Student: The target is a YdaS family helix-turn-helix protein from Acetobacter orientalis, possibly just one domain: MAFIALMIKPDLKRIIDLAGGRKAVADRLGVSVQAIGQWKSVPALRVCVVSEMAGLLPHQIRPDVFPAPTQQKGEAA

The starting antibody Fv is: VH: QVQLVQSGAEVKKPGASVKVSCKASGYTFTEYFINWVRQATGQGLEWMGGMDPKDGITGYAQKFQGRVTMTTNTAISTAYMELSSLRSEDTAVYYCVRVKGPSDDDDGYNDDMPWGQGTLVTVSS VL: QSVLTQPPSASGTPGQRVTISCSGSSSNIGIFEVSWYQQLPGTAPKLLIYSNSKRASGVPDRFSGSKSGTSASLAIGGLQSEDEADYYCAAVDVDSIPELVFGGGTRLTVL

This is the structural model for those sequences.
């Protein structure tokens, strides 16, 4: 479980732009452009596809769900 | 009225440890994260880490891994930050901060972010 | 050195508009929202702007934030003497493990 007590969230609009825009993401996922427009964050089940399209790693767009490749040794007790 | 009241100033020698407390009131302690931020005299802000009081899960800045421990006592709504192996460059004011972290459901998650009053920790030989 | 770069100082006279820049990278401002904090002399910081451009509760509308690419900007219009403070930008950085990072701070002087 990757839980992060951070003050600041990913910039969804920027992430979608890096992935090629709403249409490109919608086409790849088989959803409507309007469905992408309703997102408040990249849905957990979509993170791997969207991160690949954006040239990012999953933890870079959903650090609350995905651990960084180099794991912290300070995991909760 | 949300308040975070921190313990008093500390003077320590190099190599010692310090444990700063942060007593919360005016809200449900387990519903918000607690972060710790420090500021050396005349310098900028530095995030040390944060914790979810509900389950004790922590995240520490890489710089402090191995030297910092963040804990809580939920019965008394109090968070703690302990920093070990103190050096002179650890001389700073230490702040606790209440944070409502981001979630899938809430893009306006934090328009109020109370800070504690700060705790001066001086490390000198 | 700060991951996010701010000018160390800025100044203006009452009524002027000043801007404070915050330069980051693709691993922070490029993919995370920016927040801004105000620290009045002798006090704890307080949240000023979150989500790039949204004002925290009680913050006057003469404060505004914006972001373009890997840089962010805080603008203060109608400058007042009580705006004399230190200002910090912040974002998550994910070059390695996720961390909150602050800019080095900008001391604003009102002349």
């Amino acid at each position: 479980m990757a839980f992060i007590a951070l003050m600041i969230k990913p910039d969804l609009k920027r992430i979608i732009d890096l992935a090629g825009g709403r249409k490109a993401v919608a086409d790849r996922l088989g959803v409507s452009v309007q469905a992408i427009g309703q997102w408040k964050s990249v849905p957990a089940l979509r993170v791997c596809v969207v991160s690949e399209m954006a040239g990012l790693l999953p933890h870079q767009i959903r650090p609350d769900v995905f651990p960084a490749p180099t794991q912290q040794k300070g995991e909760a007790a | 009225q949300v308040q975070l009241v921190q313990s008093g100033a500390e003077v320590k020698k190099p190599g010692a440890s310090v444990k700063v407390s942060c007593k919360a009131s005016g809200y449900t302690f387990t519903e918000y994260f607690i972060n710790w931020v420090r500021q050396a005299t005349g310098q900028g802000l530095e995030w040390m880490g944060g914790m979810d009081p509900k389950d004790g899960i922590t995240g520490y800045a890489q710089k402090f891994q191995g030297r910092v421990t963040m804990t809580t006592n939920t019965a008394i709504s109090t968070a703690y930050m302990e920093l070990s192996s103190l050096r002179s460059e650890d001389t700073a004011v230490y702040y606790c901060v209440r944070v409502k972290g981001p979630s899938d459901d809430d893009d306006g998650y934090n328009d109020d972010m109370p800070w504690g009053q700060g705790t001066l920790v001086t490390v000198s030989s | 050195q700060s991951v996010l770069t701010q000018p160390p100082s800025a100044s203006g006279t009452p009524g002027q508009r000043v801007t404070i820049s915050c330069s980051g990278s693709s691993s922070n401002i490029g993919i995370f929202e920016v927040s801004w904090y105000q620290q009045l002399p002798g006090t704890a910081p307080k949240l000023l702007i979150y989500s790039n451009s949204k004002r925290a509760s009680g913050v006057p509308d003469r404060f505004s934030g914006s972001k373009s690419g890997t840089s962010a900007s805080l603008a203060i219009g109608g400058l007042q003497s009580e705006d004399e403070a230190d200002y910090y930008c912040a974002a998550v950085d994910v070059d390695s493990i996720p961390e909150l990072v602050f800019g080095g701070g900008t001391r604003l002087t009102v002349l």

How does it sit?

Tutor: Numbering sequentially along each chain, target residues A5 to D11 run across both VH and VL. Hydrophobic side chains surround target L6, M7 and I8, while VL CDR-L1 hydrogen bonds, backbone to backbone, with K9 and D11. The VL loops also reach target R14, Q60 and P63. All structures and binding effects here are computed estimates that experiments would have to confirm.

Student: Take three VL CDR-L3 substitutions: V to R at position 94, P to Y at 98 and L to S at 100. The old residues touch target Q60, P63, and M7 and I8, respectively.

Tutor: This variant is a poorer predicted binder, with no reliable pose. Serine may leave M7 and I8 uncovered, but no single substitution can be blamed.

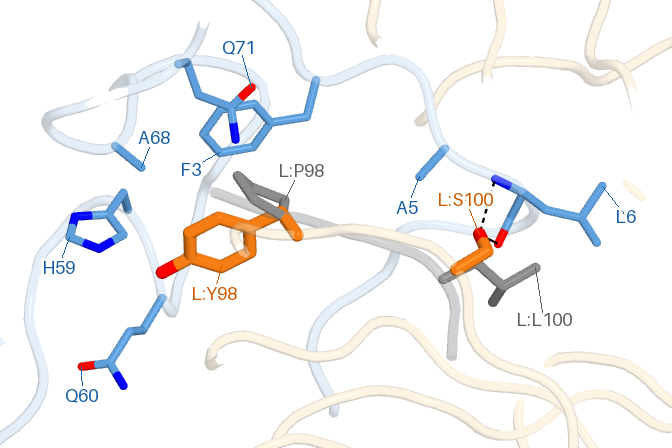
VL P to Y at 98 and L to S at 100 near target L6, H59 and Q60, with old side chains gray, new ones orange and target residues blue. Throughout, dashed lines are the polar contacts of just the one model drawn; a bond that most other predictions lack is treated as absent in the text.

Student: What about VH N to T at position 35, VH Y to T at 109 and VL L to F at 100? N35 and Y109 hydrogen bond to the target backbone at A5 and M7, respectively, and all three touch M7.

Tutor: The combination is predicted to be strongly deleterious, and its placement is uncertain. Changing three neighbors of M7 at once may be too disruptive.

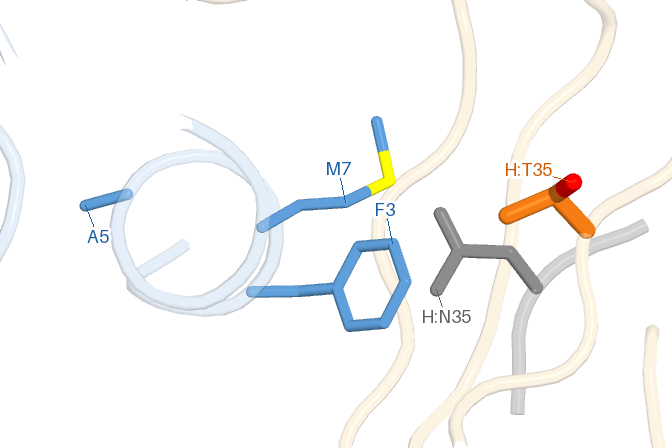
VH N to T at 35, with target F3, A5 and M7.

Student: And VL V to S at position 94 alone? The valine rests against target Q60.

Tutor: That gives a better predicted binder, which becomes the incumbent. S94 hydrogen bonds to Q60 and, through its backbone, to target H59, which VL P98 now touches too. A small polar residue seems to suit this polar patch, despite losses elsewhere, including VH D104's salt bridge to target R62.

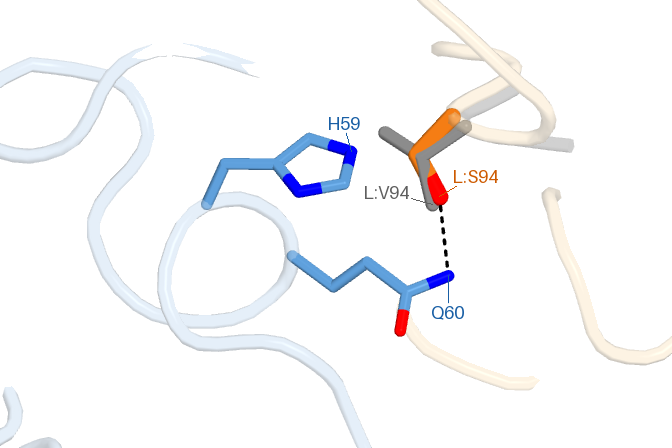
VL V to S at 94, with target H59 and Q60.

Student: In VH CDR-H3, consider P to A at position 102, D to K at 111 and M to Q at 113. P102 now grazes target F3, D111 has no stable contact, and M113 lies against M7.

Tutor: It is a much poorer predicted binder. A102 forms backbone hydrogen bonds with target L6 and M7, while K111 and Q113 hold no lasting contact. The pose shifts and VL E33 loses its backbone bond to target K9, so the new bonds may come at the expense of the existing fit.

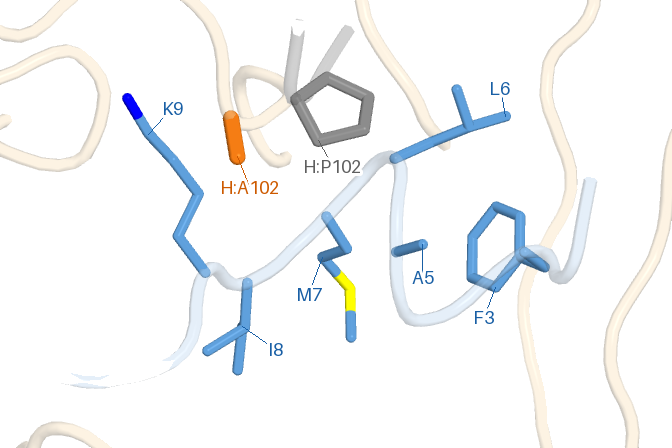
VH P to A at 102, with target F3 and A5 through K9.

Student: How about VH N to A at position 35, VH G to S at 50 and VL I to F at 97? N35 now only brushes target A5 and L6, G50 has no regular partner, and I97 brushes A68.

Tutor: The set is predicted to be neutral, so the incumbent stays. A35 loses contact, S50 skims target I4 and L6, and F97 skims A68. Such light contacts probably contribute little.

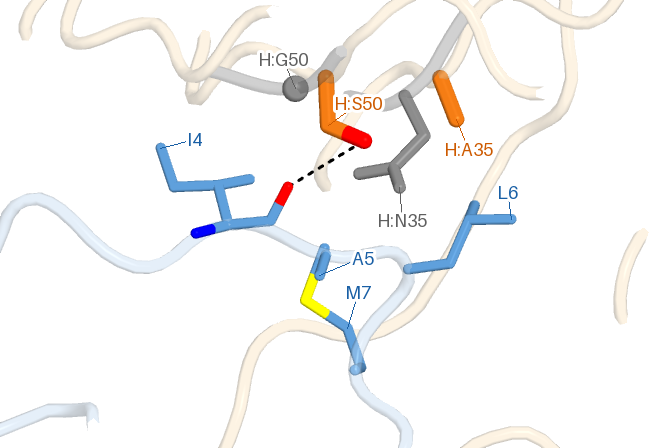
VH N to A at 35 and G to S at 50, with target I4 through M7.

Student: What does VH P to A at position 102 do by itself, starting from that faint contact with target F3?

Tutor: It is predicted to be deleterious. The backbone bonds to target L6 and M7 appear again and the pose shifts, separating VH W47 from L6 and VL F32 from target Q60. Proline may hold the loop in a shape that suits the wider interface.

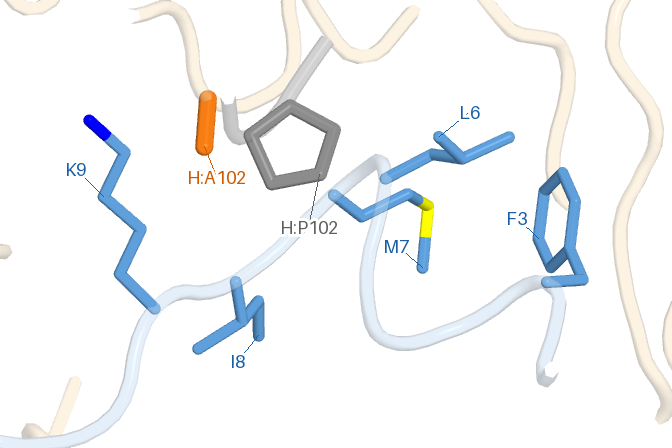
VH P to A at 102, with target F3 and L6 through K9.

Student: Then VL S to Q at position 96, where the serine's backbone hydrogen bonds to target H59?

Tutor: The predicted effect is neutral, and serine stays. Q96 only grazes H59, suggesting that this bond is dispensable.

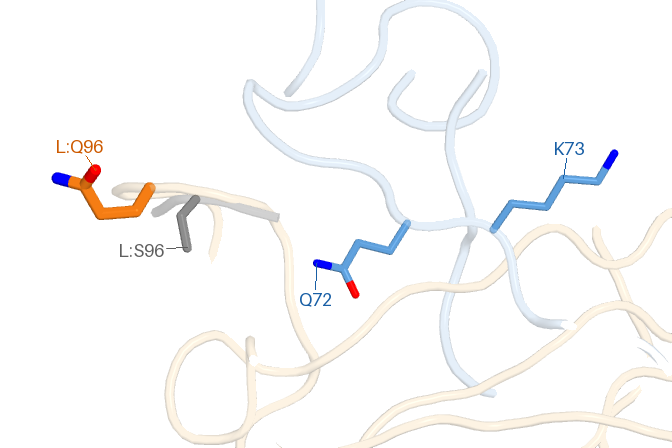
VL S to Q at 96, with target Q72 and K73.

Student: Suppose we combine VH I to P at position 57, VH Y to F at 109 and VL L to F at 100. I57 touches target M1, Y109 currently has no consistent contact, and L100 touches I8.

Tutor: That makes a far poorer predicted binder. F100 meets target M7 and I8, but P57 and F109 have no stable partners, and VH W47 leaves target L6. Proline could distort CDR-H2, or phenylalanine could crowd position 100; the contacts don't settle it.

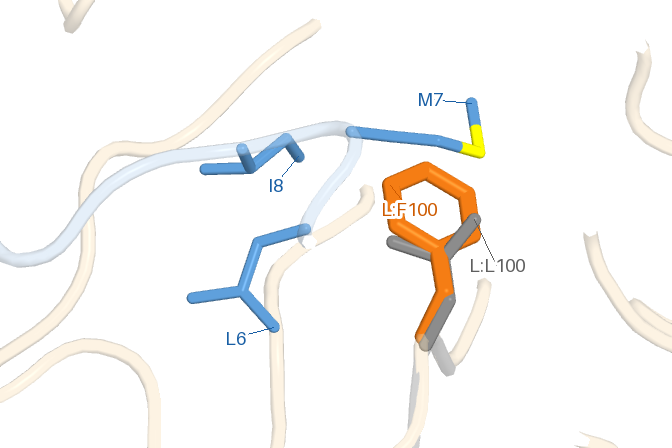
VL L to F at 100, with target L6, M7 and I8.

Student: And VH Y to L at position 109, where the tyrosine makes no persistent contact?

Tutor: This is predicted to be neutral and is not kept. Leucine finds no partner either, so the aromatic ring seems unnecessary in this incumbent.

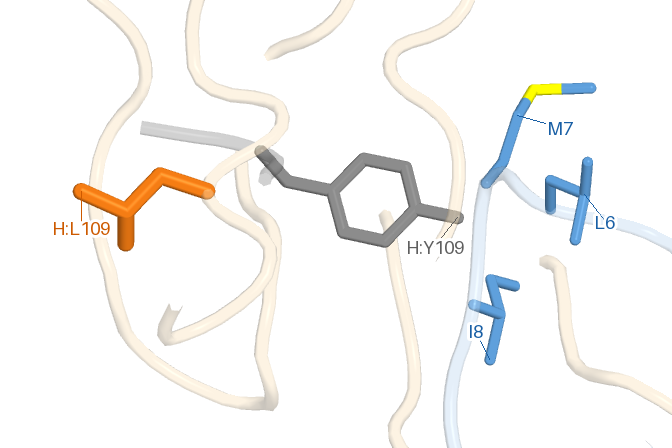
VH Y to L at 109, with target L6, M7 and I8.

Student: In VL CDR-L1, the backbone of G30 hydrogen bonds to target R14. What happens with G to E at position 30?

Tutor: The substitution is predicted to be beneficial and joins S94 in the new incumbent. Glutamate lies along R14 and forms a salt bridge with it, so charge pairing is the likely reason. VL F32 also regains contact with target P63, though VH W47 loses L6.

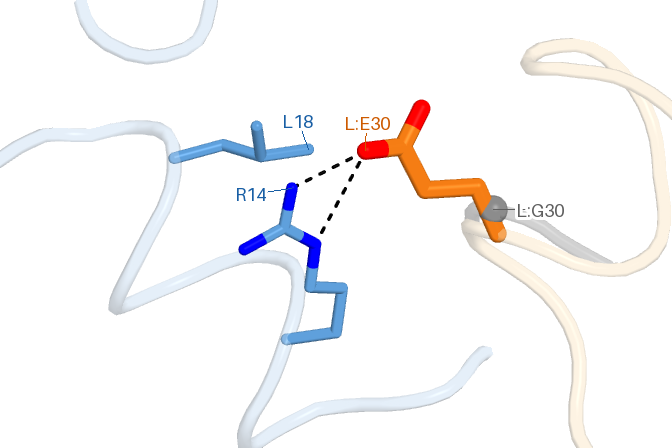
VL G to E at 30, with target R14 and L18.

Student: What of VH M to Q at position 113 alone? The methionine sits against target M7.

Tutor: It is predicted to be neutral, leaving the incumbent unchanged. Glutamine only brushes M7, so this particular hydrophobic contact appears to matter little.

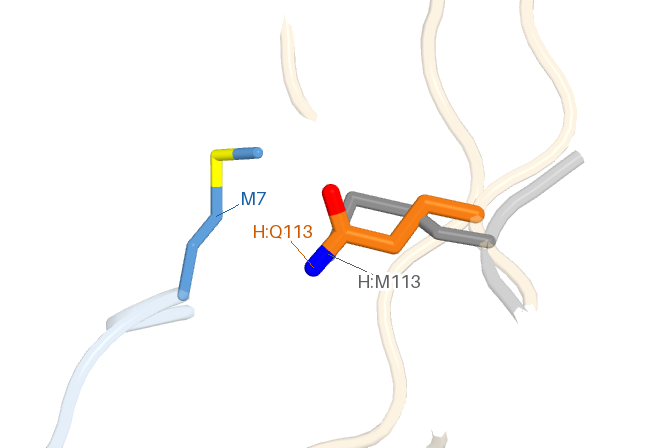
VH M to Q at 113, with target M7.

Student: Take VH V to Y at position 99, VL F to E at 32 and VL S to E at 94. V99 touches target M7, F32 covers K9, P10, Q60 and P63, and S94 bonds to H59 and Q60.

Tutor: This is a much poorer predicted binder, without a dependable pose. Putting a charge where an aromatic ring covers two prolines is plausibly costly, though the larger residues at 99 and 94 could also interfere.

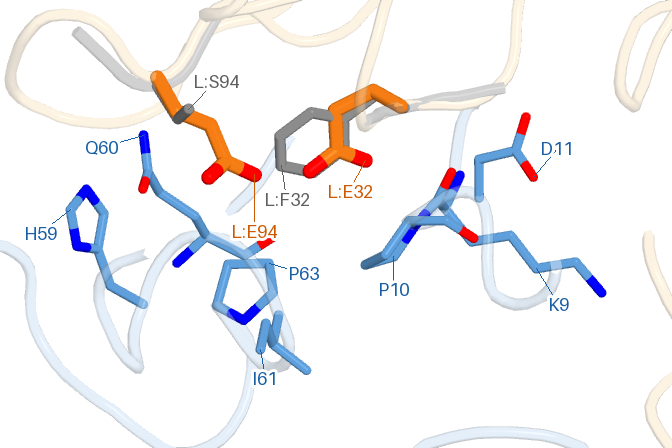
VL F to E at 32 and S to E at 94, overlaid on the incumbent's pose, with target P10, H59, Q60 and P63.

Student: What about VH T to Y at position 58, VH P to F at 102 and VL L to Y at 100? T58 grazes target M1 and F3, P102 grazes L6, and L100 contacts M7 and I8.

Tutor: Together they are predicted to be strongly deleterious. Y58 skims target A2 and I4, F102 spreads over I8 to P10, S41, R62 and D64, and Y100 meets A5 to M7. VH N110 loses its hydrogen bond to the M7 backbone. Despite their broad contacts, the rings may strain the fit, and losing the proline may hurt again.

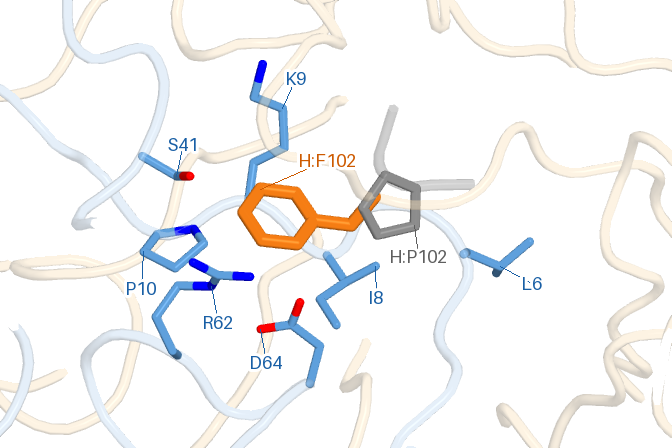
VH P to F at 102, with target I8, K9, P10, S41, R62 and D64.

Student: In VL, consider I to W at position 31, S to N at 94 and L to S at 100. I31 bonds to the target D11 backbone and touches L56 and Q60, S94 bonds to H59 and Q60, and L100 contacts M7 and I8.

Tutor: The variant is a far poorer predicted binder and has no trustworthy pose. Tryptophan may be too bulky and serine too small, but their effects can't be separated from the asparagine's.

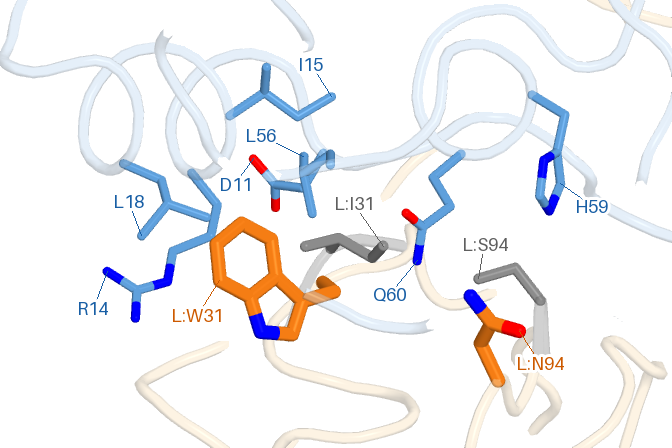
VL I to W at 31 and S to N at 94, with target D11, L56, H59 and Q60.

Student: And VH I to K at position 57, VH G to D at 108 and VL S to I at 35? I57 now touches target F3, G108 has no stable contact, and S35 touches I8.

Tutor: This is a better predicted binder, and all three enter the incumbent. K57 still touches F3, D108 has no steady partner, and I35 meets I8. Isoleucine may offer I8 a better hydrophobic surface than serine does, but no variant isolates that effect.

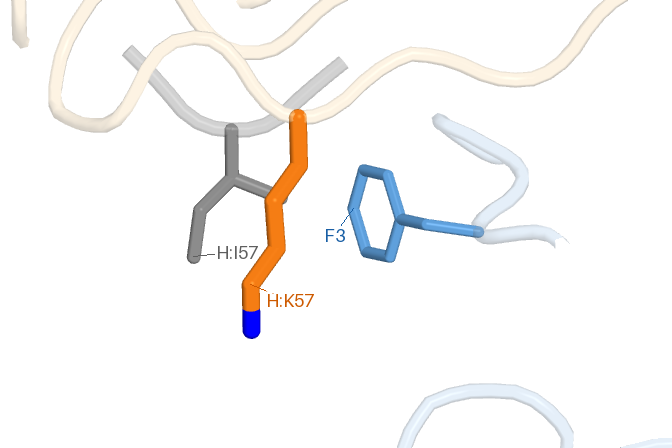
VH I to K at 57, with target F3.

Student: Which design is best overall?

Tutor: The one carrying VH K57 and D108 with VL E30, I35 and S94. It is a much better predicted binder than the start, with a confidently modelled interface: VH: QVQLVQSGAEVKKPGASVKVSCKASGYTFTEYFINWVRQATGQGLEWMGGMDPKDGKTGYAQKFQGRVTMTTNTAISTAYMELSSLRSEDTAVYYCVRVKGPSDDDDDYNDDMPWGQGTLVTVSS VL: QSVLTQPPSASGTPGQRVTISCSGSSSNIEIFEVIWYQQLPGTAPKLLIYSNSKRASGVPDRFSGSKSGTSASLAIGGLQSEDEADYYCAAVDSDSIPELVFGGGTRLTVL

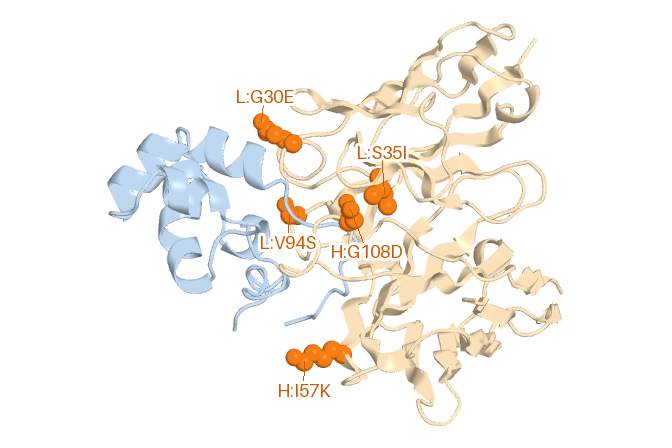
The final complex, with target pale blue, binder pale orange and side chains that differ from the start as orange spheres.

Student: So what does this target want from a binder?

Tutor: The predictions favor largely aliphatic cover for target L6, M7 and I8, supplied by VH V99 and VL I35, V92 and L100. They retain the backbone bonds from VL I31 and E33 to target D11 and K9, and the aromatic VL F32 over target P10 and P63. The clearest gains come from an acid at VL 30, facing target R14, and a small hydrogen-bonding residue at VL 94, facing H59 and Q60.

VH 109 and 113 and VL 96 tolerate the single substitutions tried. The predictions argue against replacing VH P102, even for extra contacts. They also discourage replacing VL L100 with serine or an aromatic residue, although that evidence comes only from combined substitutions.